# Antibody changes against a Bacteroidales DUF2442 domain-containing protein

Target sequence: MAKEGYWNIIPKIKKIVFPVRGKIGIVLVDGREIIMPISAFPSIKKVPVKERKNWYLTAGGFTWDSCPEVIHIEQVLGNFLKYRHES

Starting antibody Fv, numbered sequentially along the heavy (H:) and light (L:) chains: VH: EVQLQQSGAELVRPGASVKLSCTASGFTITDFAMHWVKQRPEQGLEWIGRISVRFGILRYAPKFQDKATITADTSSNTAYLQLSSLTSEDTAVYYCTRRASPNNPALAYWGQGTTLTVSS VL: DIQMTQTTSSLSASLGDRVTISCRASQDIFDFLNWYQQKPDGTVKLLIYYASNLHSGVPSRFSGSGSGTDYSLTISNLEQEDIATYFCQQMSSIALTFGGGTKVEIK

Predicted starting complex, target first:
């Protein structure tokens, strides 16, 4: 029987949403939705509200023309290796 | 209809500077980053850089950092590429280009190209 | 910078042939690869984005495939208007780079 949760699923970004003021949501192909404070991402704060819908994917992440950085999936999910379960 | 109209061919001497233009129609340059690409026959296509006009965010390929200056004028809906200290290596066709759609970064819209000849 | 290599600089094929153009990246680019067509008059068009997606208005005889470092563009039934030079381009990094191009001619 497979372990419950997402143990063997490679996270892929499906879309970016702004569900409430001050928050950004990362919707994954596997159905997870990660909602985070925009304050954790100063580069995203530089994206104007009207441009927020104009995100696009690049290697392992997403960005905008007005965003000085690419936001990578590992910045969203954190470094698994630091808190993974003992194998 | 999205169109990028570039300025005409230039013939210049080594050591001079030149400013090439790209006027957009069918969209405003504040909504899409404007890219510049160089093409020499033996070198193929080289990305020079881009400008995000609304916020003045500039990116250059390292090779062009000291050669190229990208600017824009929102009132004329025009992007510019200035090349300084021209040499024969700058002889090329220069294109401006824009991404396909708000969510597709592939470069789908291209100007007709401007031929620059640097003659000694 | 990510180096993009198209080892075949030119090829000749007959009308109706299946033509395959190869492109190799110096590192994994995770399918962030585009294909462009440049006609002899200098006109540049996007053909394929994200390795395999056909851009709007591009004939279905064009297709893209590959992954990792190795990618291909295929023309299933070569037509006269397909005389052009084809470039791959990575968008895996902010510094965009192109392959050297592959010129396709009708023999």
């Amino acid at each position: 029987m497979a372990k419950e949760g997402y143990w063997n699923i490679i996270p892929k970004i499906k879309k970016i949403v702004f569900p409430v003021r001050g928050k950004i949501g990362i919707v994954l192909v596997d159905g997870r939705e990660i909602i985070m404070p925009i304050s954790a991402f100063p580069s995203i704060k530089k994206v104007p509200v009207k441009e927020r819908k104009n995100w696009y994917l690049t290697a392992g992440g997403f960005t905008w023309d007005s965003c000085p950085e690419v936001i990578h999936i590992e910045q969203v999910l954190g470094n698994f290796l630091k808190y993974r379960h003992e194998s | 209809e999205v169109q990028l109209q570039q300025s005409g061919a230039e013939l210049v001497r080594p050591g001079a500077s030149v400013k090439l233009s790209c006027t957009a129609s069918g969209f405003t340059i504040t909504d899409f980053a404007m890219h510049w690409v160089k093409q020499r026959p033996e070198q193929g296509l080289e990305w020079i850089g881009r400008i995000s006009v609304r916020f003045g965010i500039l990116r250059y390929a390292p090779k062009f950092q000291d050669k190229a200056t990208i600017t824009a004028d929102t009132s004329s809906n025009t992007a510019y590429l200035q090349l300084s200290s021209l040499t024969s290596e700058d002889t090329a066709v220069y294109y401006c280009t824009r991404r396909a759609s708000p969510n597709n970064p592939a470069l789908a819209y291209w100007g007709q190209g401007t031929t620059l000849t640097v003659s000694s | 910078d990510i180096q993009m290599t198209q080892t075949t600089s030119s090829l000749s094929a007959s009308l109706g042939d299946r033509v395959t153009i190869s492109c190799r990246a110096s590192q994994d680019i995770f399918d962030f690869l585009n294909w462009y067509q440049q006609k002899p008059d200098g006109t540049v068009k996007l053909l394929i984005y994200y390795a395999s997606n056909l851009h709007s208005g591009v004939p279905s005889r064009f297709s893209g495939s590959g992954s990792g470092t190795d990618y291909s563009l295929t023309i299933s039934n070569l037509e006269q208007e397909d005389i052009a030079t084809y470039f791959c381009q990575q968008m895996s990094s902010i510094a965009l780079t192109f392959g050297g191009g592959t010129k396709v001619e009708i023999k």

All structures and shifts in binding described here were predicted by computer, not measured.

## H:R99L, L:S92M and L:I94V

Predicted affinity fell relative to the starting design, which remained the baseline. H:R99, in CDR-H3, had packed against target Y56 and formed a salt bridge with D65, which leucine cannot make. In CDR-L3, L:S92 had grazed target T58 and A59, while L:I94 had rested on V70. The variant could not be placed reliably, so losing the charge pair is only a plausible cause.

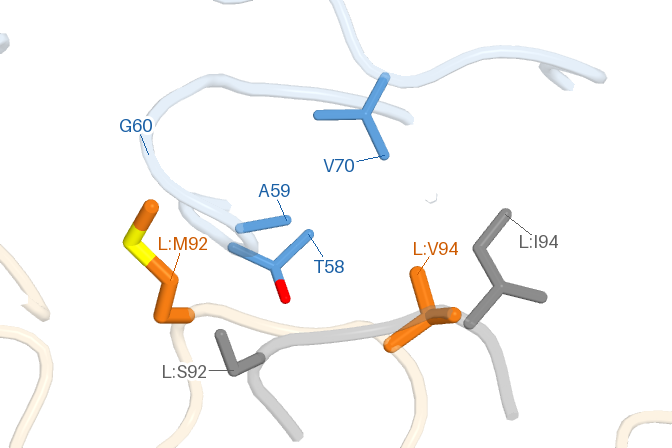
L:S92M and L:I94V near target T58, A59 and V70, with old side chains gray, new ones orange and target residues blue. These views use one predicted model apiece and draw its polar contacts as dashes; some don't hold up in repeat predictions, and the text doesn't count them.

## H:I57L, L:F30E and L:S92A

These changes raised predicted affinity sharply and became the baseline. In CDR-H2, H:L57 extended isoleucine's contact with target S66 to C67 and P68. L:E30, in CDR-L1, packed against A59, where phenylalanine had found no stable partner, and L:A92 formed a backbone-to-backbone hydrogen bond with A59. Closer fit along both target loops apparently outweighed the loss of two hydrogen bonds, L:Y50 to L57 and L:M91 to T58, though no single change can take the credit.

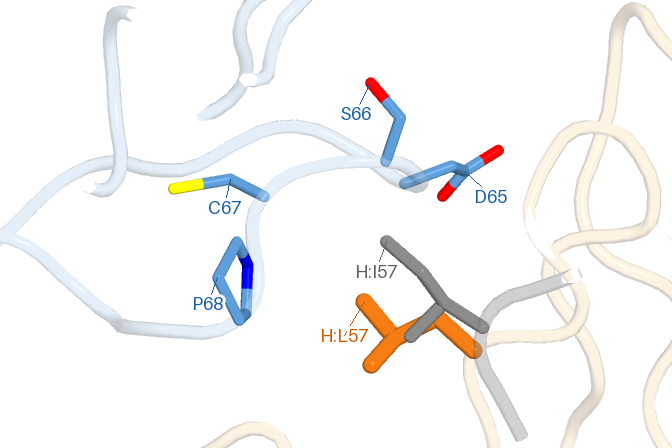
H:I57L beside target D65, S66, C67 and P68.

## H:S52Y, L:E30F and L:A92F

Predicted affinity dropped steeply. H:S52, in CDR-H2, had nestled against target D65 and hydrogen-bonded to its backbone, while L:E30 and L:A92 had both engaged A59. Aromatic rings may have crowded these close contacts, but no dependable structure emerged to show it.

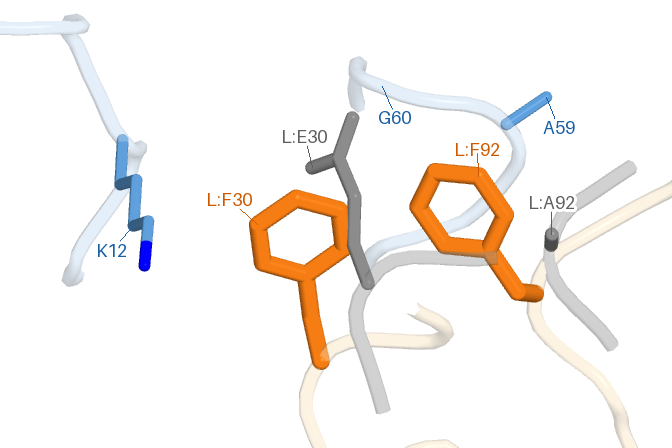
L:A92F and L:E30F with target K12, A59 and G60.

## H:L57I, H:N103R and L:I94V

The result was a large fall in predicted affinity. Restoring H:I57 kept contact with target S66 and P68 but lost C67. In CDR-H3, H:N103 had hydrogen-bonded to the backbones of K53 and W55; arginine kept the first bond and merely packed against W55. The shorter L:V94 only brushed V70 and its neighbors. All three losses may have contributed.

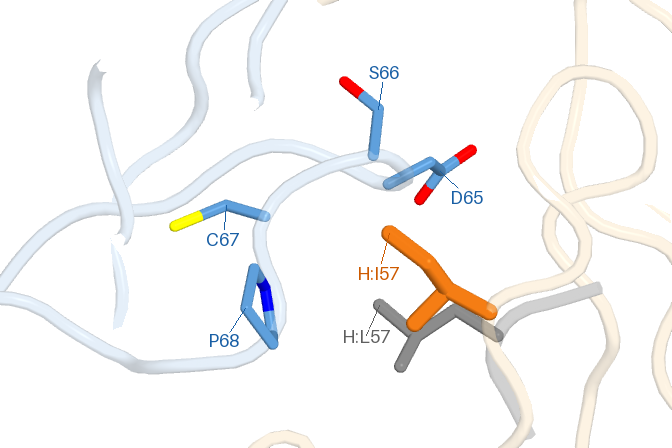
H:L57I alongside the target stretch from D65 to P68.

## H:N103Q

With this change alone, predicted affinity fell. Like arginine, glutamine kept the hydrogen bond to target K53 but traded the one to W55 for packing. Glutamine carries the same amide as asparagine, one carbon farther out, which suggests that the shorter reach suits these two backbone groups.

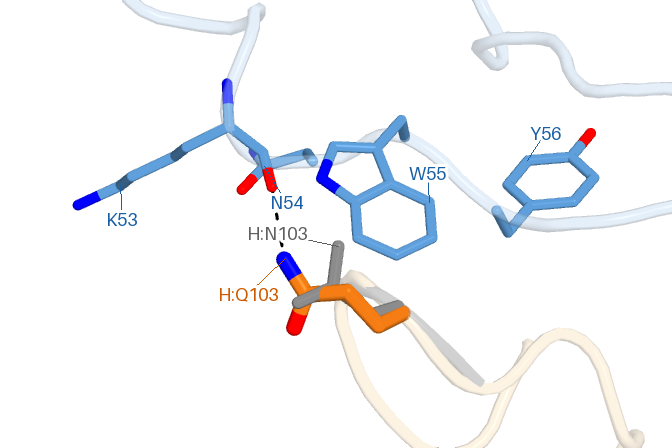
H:N103Q next to target K53, N54, W55 and Y56.

## H:R59Y, L:I29V and L:I94K

This variant lowered predicted affinity. In CDR-H2, tyrosine lost H:R59's hydrogen bond to the target P68 backbone, and in CDR-L1, valine lost L:I29's faint contact with A59. L:K94 still packed on V70 and added hydrogen bonds to T63 and the C67 backbone. However, the unchanged H:R50 lost its hydrogen bond to Y56 and its salt bridge with D65, so the new bonds seem to have been outweighed.

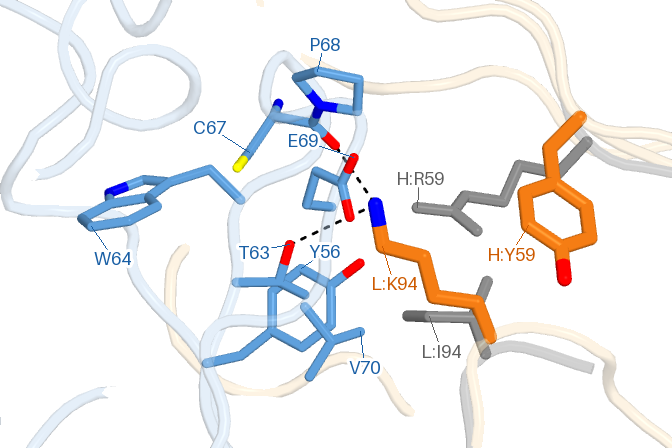
L:I94K and H:R59Y among target Y56, T63, C67, P68 and V70.

## H:A33S, L:E30D and L:I94S

Predicted affinity fell a long way. In CDR-H1, H:S33 kept alanine's backbone hydrogen bond to target D65 and added one through its hydroxyl. L:D30 exchanged packing on A59 for a salt bridge with K12. Meanwhile, the small, polar L:S94 lost contact with V70, and H:R50 lost its bond to Y56. Added polar links need not repay lost packing, perhaps because polar groups must give up water to form them.

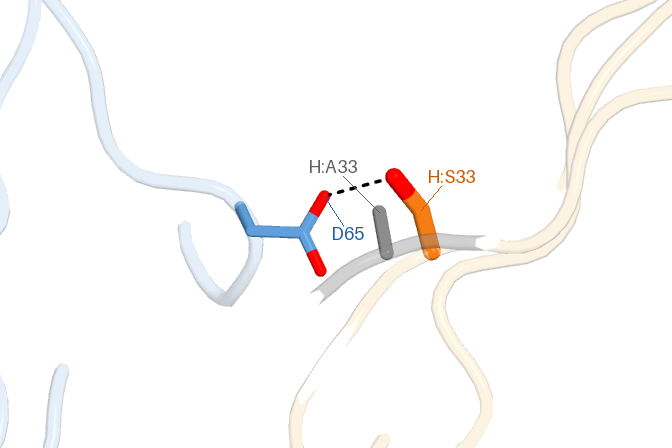
H:A33S beside target D65.

## L:A92D

This single change cut predicted affinity sharply. Aspartate lost alanine's backbone hydrogen bond with target A59, and the neighboring L:M91 bonded there instead. Packing of L:E30 on A59 and H:A33 on D65 also disappeared. The bond had not involved the side chain, yet a larger, charged one apparently kept the two backbones from meeting as before.

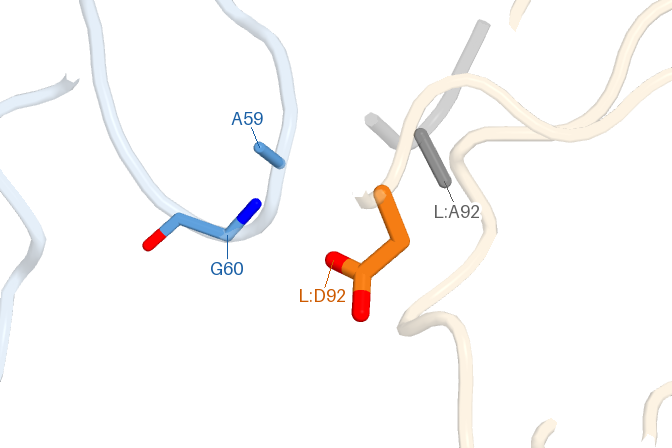
L:A92D near target A59 and G60.

## H:A33Y, H:R59I and L:M91V

A steep decline in predicted affinity followed. H:A33 had sat directly against target D65, probably leaving little room for tyrosine. Isoleucine could not reproduce H:R59's side-chain hydrogen bond to P68, while L:M91, in CDR-L3, had only skimmed L57 and T58. The variant's placement was too uncertain to confirm a cause.

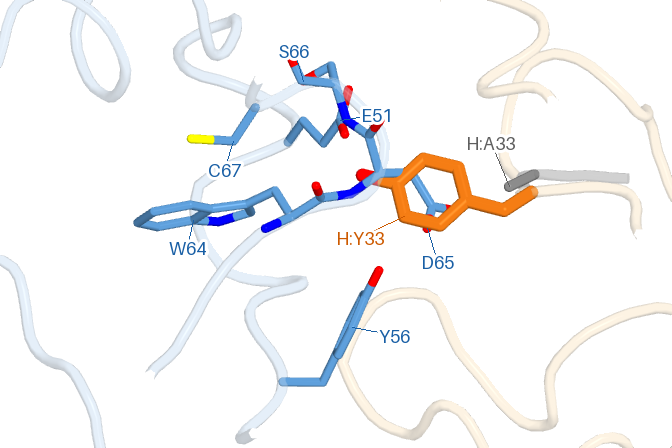
H:A33Y laid onto the baseline's pose, near target Y56, W64, D65 and S66.

## H:R54M

Predicted affinity went down. H:R54, in CDR-H2, had lain close to the like-charged target K50 but also formed a salt bridge with E51. Methionine removed both interactions and made only glancing contact with P48. The attraction was probably worth more than the repulsion cost.

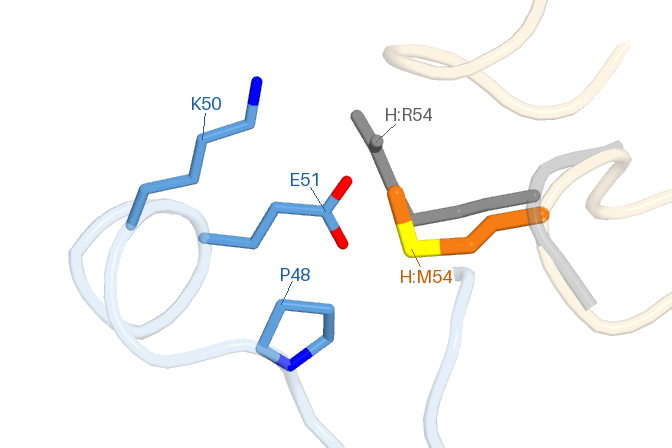
H:R54M with target P48, K50 and E51.

## L:E30K

Reversing this charge reduced predicted affinity. Lysine found no lasting partner where glutamate had packed on target A59, and both L:F32's packing and L:A92's hydrogen bond to A59 vanished too. Glutamate thus seemed to support the neighboring contacts. Repulsion from target K12, which aspartate had reached from this position, is a possible explanation.

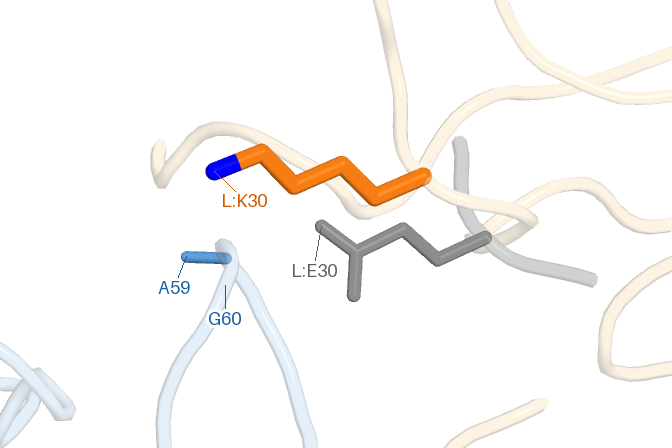
L:E30K near target A59 and G60.

## H:P102T, H:P105I and L:Y50D

Together these brought a large drop in predicted affinity. In CDR-H3, H:P102 had packed against target N54 and H:P105 against Y56, while L:Y50, in CDR-L2, had lightly touched L57. Proline restricts the backbone, so removing both may have loosened the loop. Without a trustworthy structure, that remained conjecture.

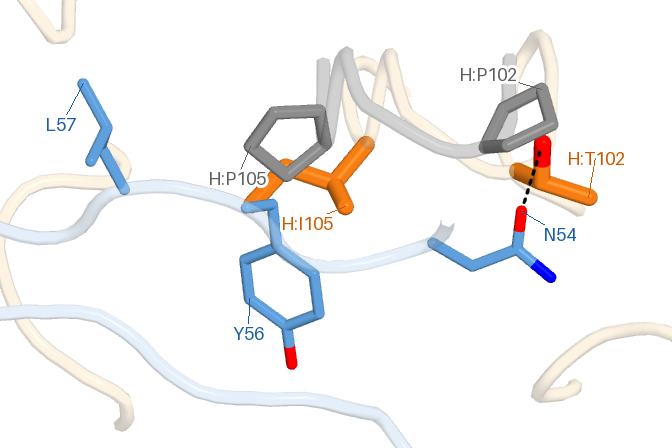
H:P102T and H:P105I beside target N54, Y56 and L57.

## L:I94L

Predicted affinity rose, and this variant became the baseline. Isoleucine had packed only against target V70, whereas leucine also reached T58 and T63. The two are equal in size, but leucine branches farther from the backbone, which likely let it cover more of this patch. Valine and serine had covered less, and lysine had introduced a charge.

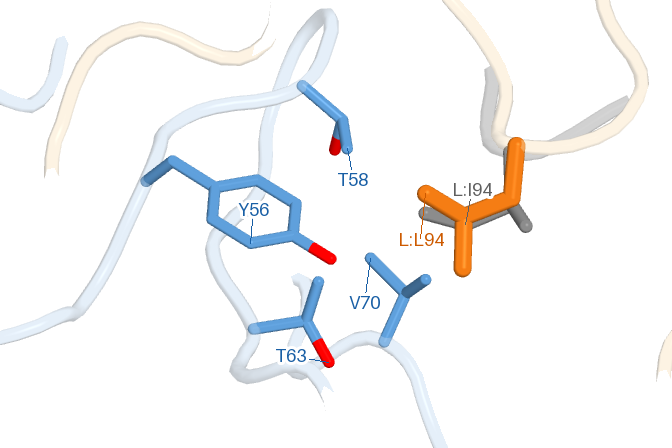
L:I94L among target Y56, T58, T63 and V70.

## H:I29V, L:F32I and L:A92S

Predicted affinity fell heavily. Neither residue at H:29, in CDR-H1, made sustained contact with the target. In CDR-L1, L:I32 still packed on L57, T58 and A59, as phenylalanine had. L:S92 lost the backbone bond with A59 to L:M91, echoing the aspartate variant. The binding orientation also shifted, and H:A33 and H:S52 stopped packing on D65, as did H:R99 on Y56. The cost therefore seemed to spread across the interface.

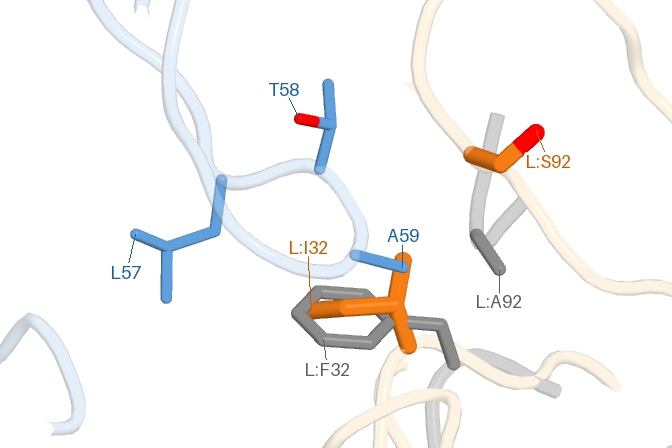
L:F32I and L:A92S with target L57, T58 and A59.

## H:F32Y

Predicted affinity was essentially unchanged, and the baseline stayed as it was. Both rings at this CDR-H1 position only grazed target D65, so the added hydroxyl apparently had little to gain or disturb.

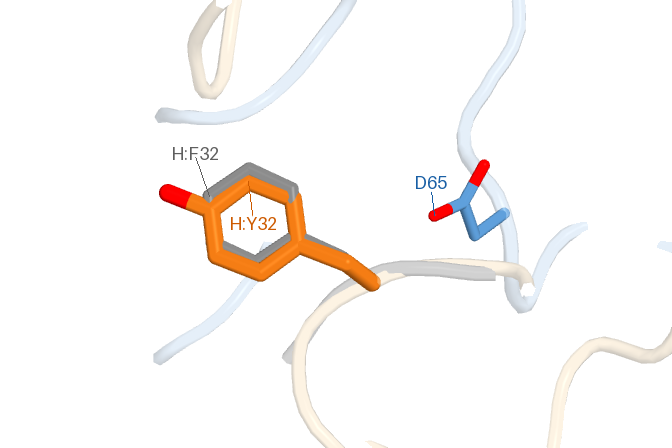
H:F32Y near target D65.

## The resulting design

The best design carried H:I57L, L:F30E, L:S92A and L:I94L. Its predicted affinity was far above that of the start, and its interface was modelled with confidence.

Final sequence: VH: EVQLQQSGAELVRPGASVKLSCTASGFTITDFAMHWVKQRPEQGLEWIGRISVRFGLLRYAPKFQDKATITADTSSNTAYLQLSSLTSEDTAVYYCTRRASPNNPALAYWGQGTTLTVSS VL: DIQMTQTTSSLSASLGDRVTISCRASQDIEDFLNWYQQKPDGTVKLLIYYASNLHSGVPSRFSGSGSGTDYSLTISNLEQEDIATYFCQQMASLALTFGGGTKVEIK

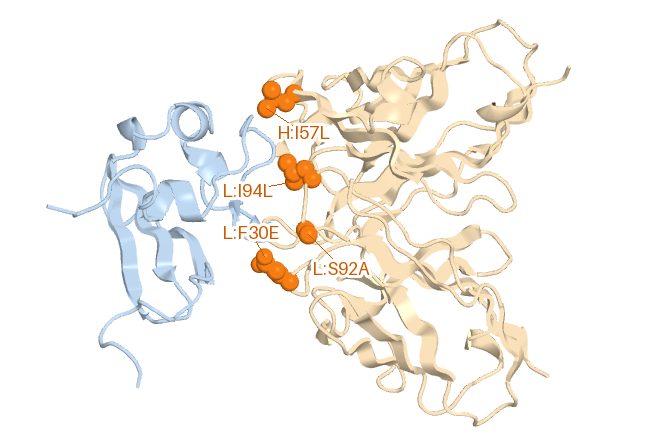
The whole final complex, with the target pale blue, the binder pale orange and side chains that differ from the start as orange spheres.

## What this target wants

The predictions favored a heavy chain gathered around target D65, with H:R50 and H:R99 supplying positive charge and also contacting Y56, and small residues at H:33 and H:52 fitting close. Nearby, H:F55 and H:L57 covered the P48, S66 and P68 surface. Single changes supported arginine at H:54, paired with E51, and asparagine at H:103, bonded to the K53 and W55 backbones.

On the light chain, the predictions favored L:A92 for its backbone bond to A59, with L:E30 and L:F32 packed alongside, and leucine at L:94 spanning T58, T63 and V70.

They disfavored aspartate at L:92, lysine at L:30, glutamine at H:103 and methionine at H:54. Aromatic rings at H:33, H:52 or L:92, shorter side chains at L:94, and removal of H:R99 or the CDR-H3 prolines also looked risky, though these were tried only alongside other changes.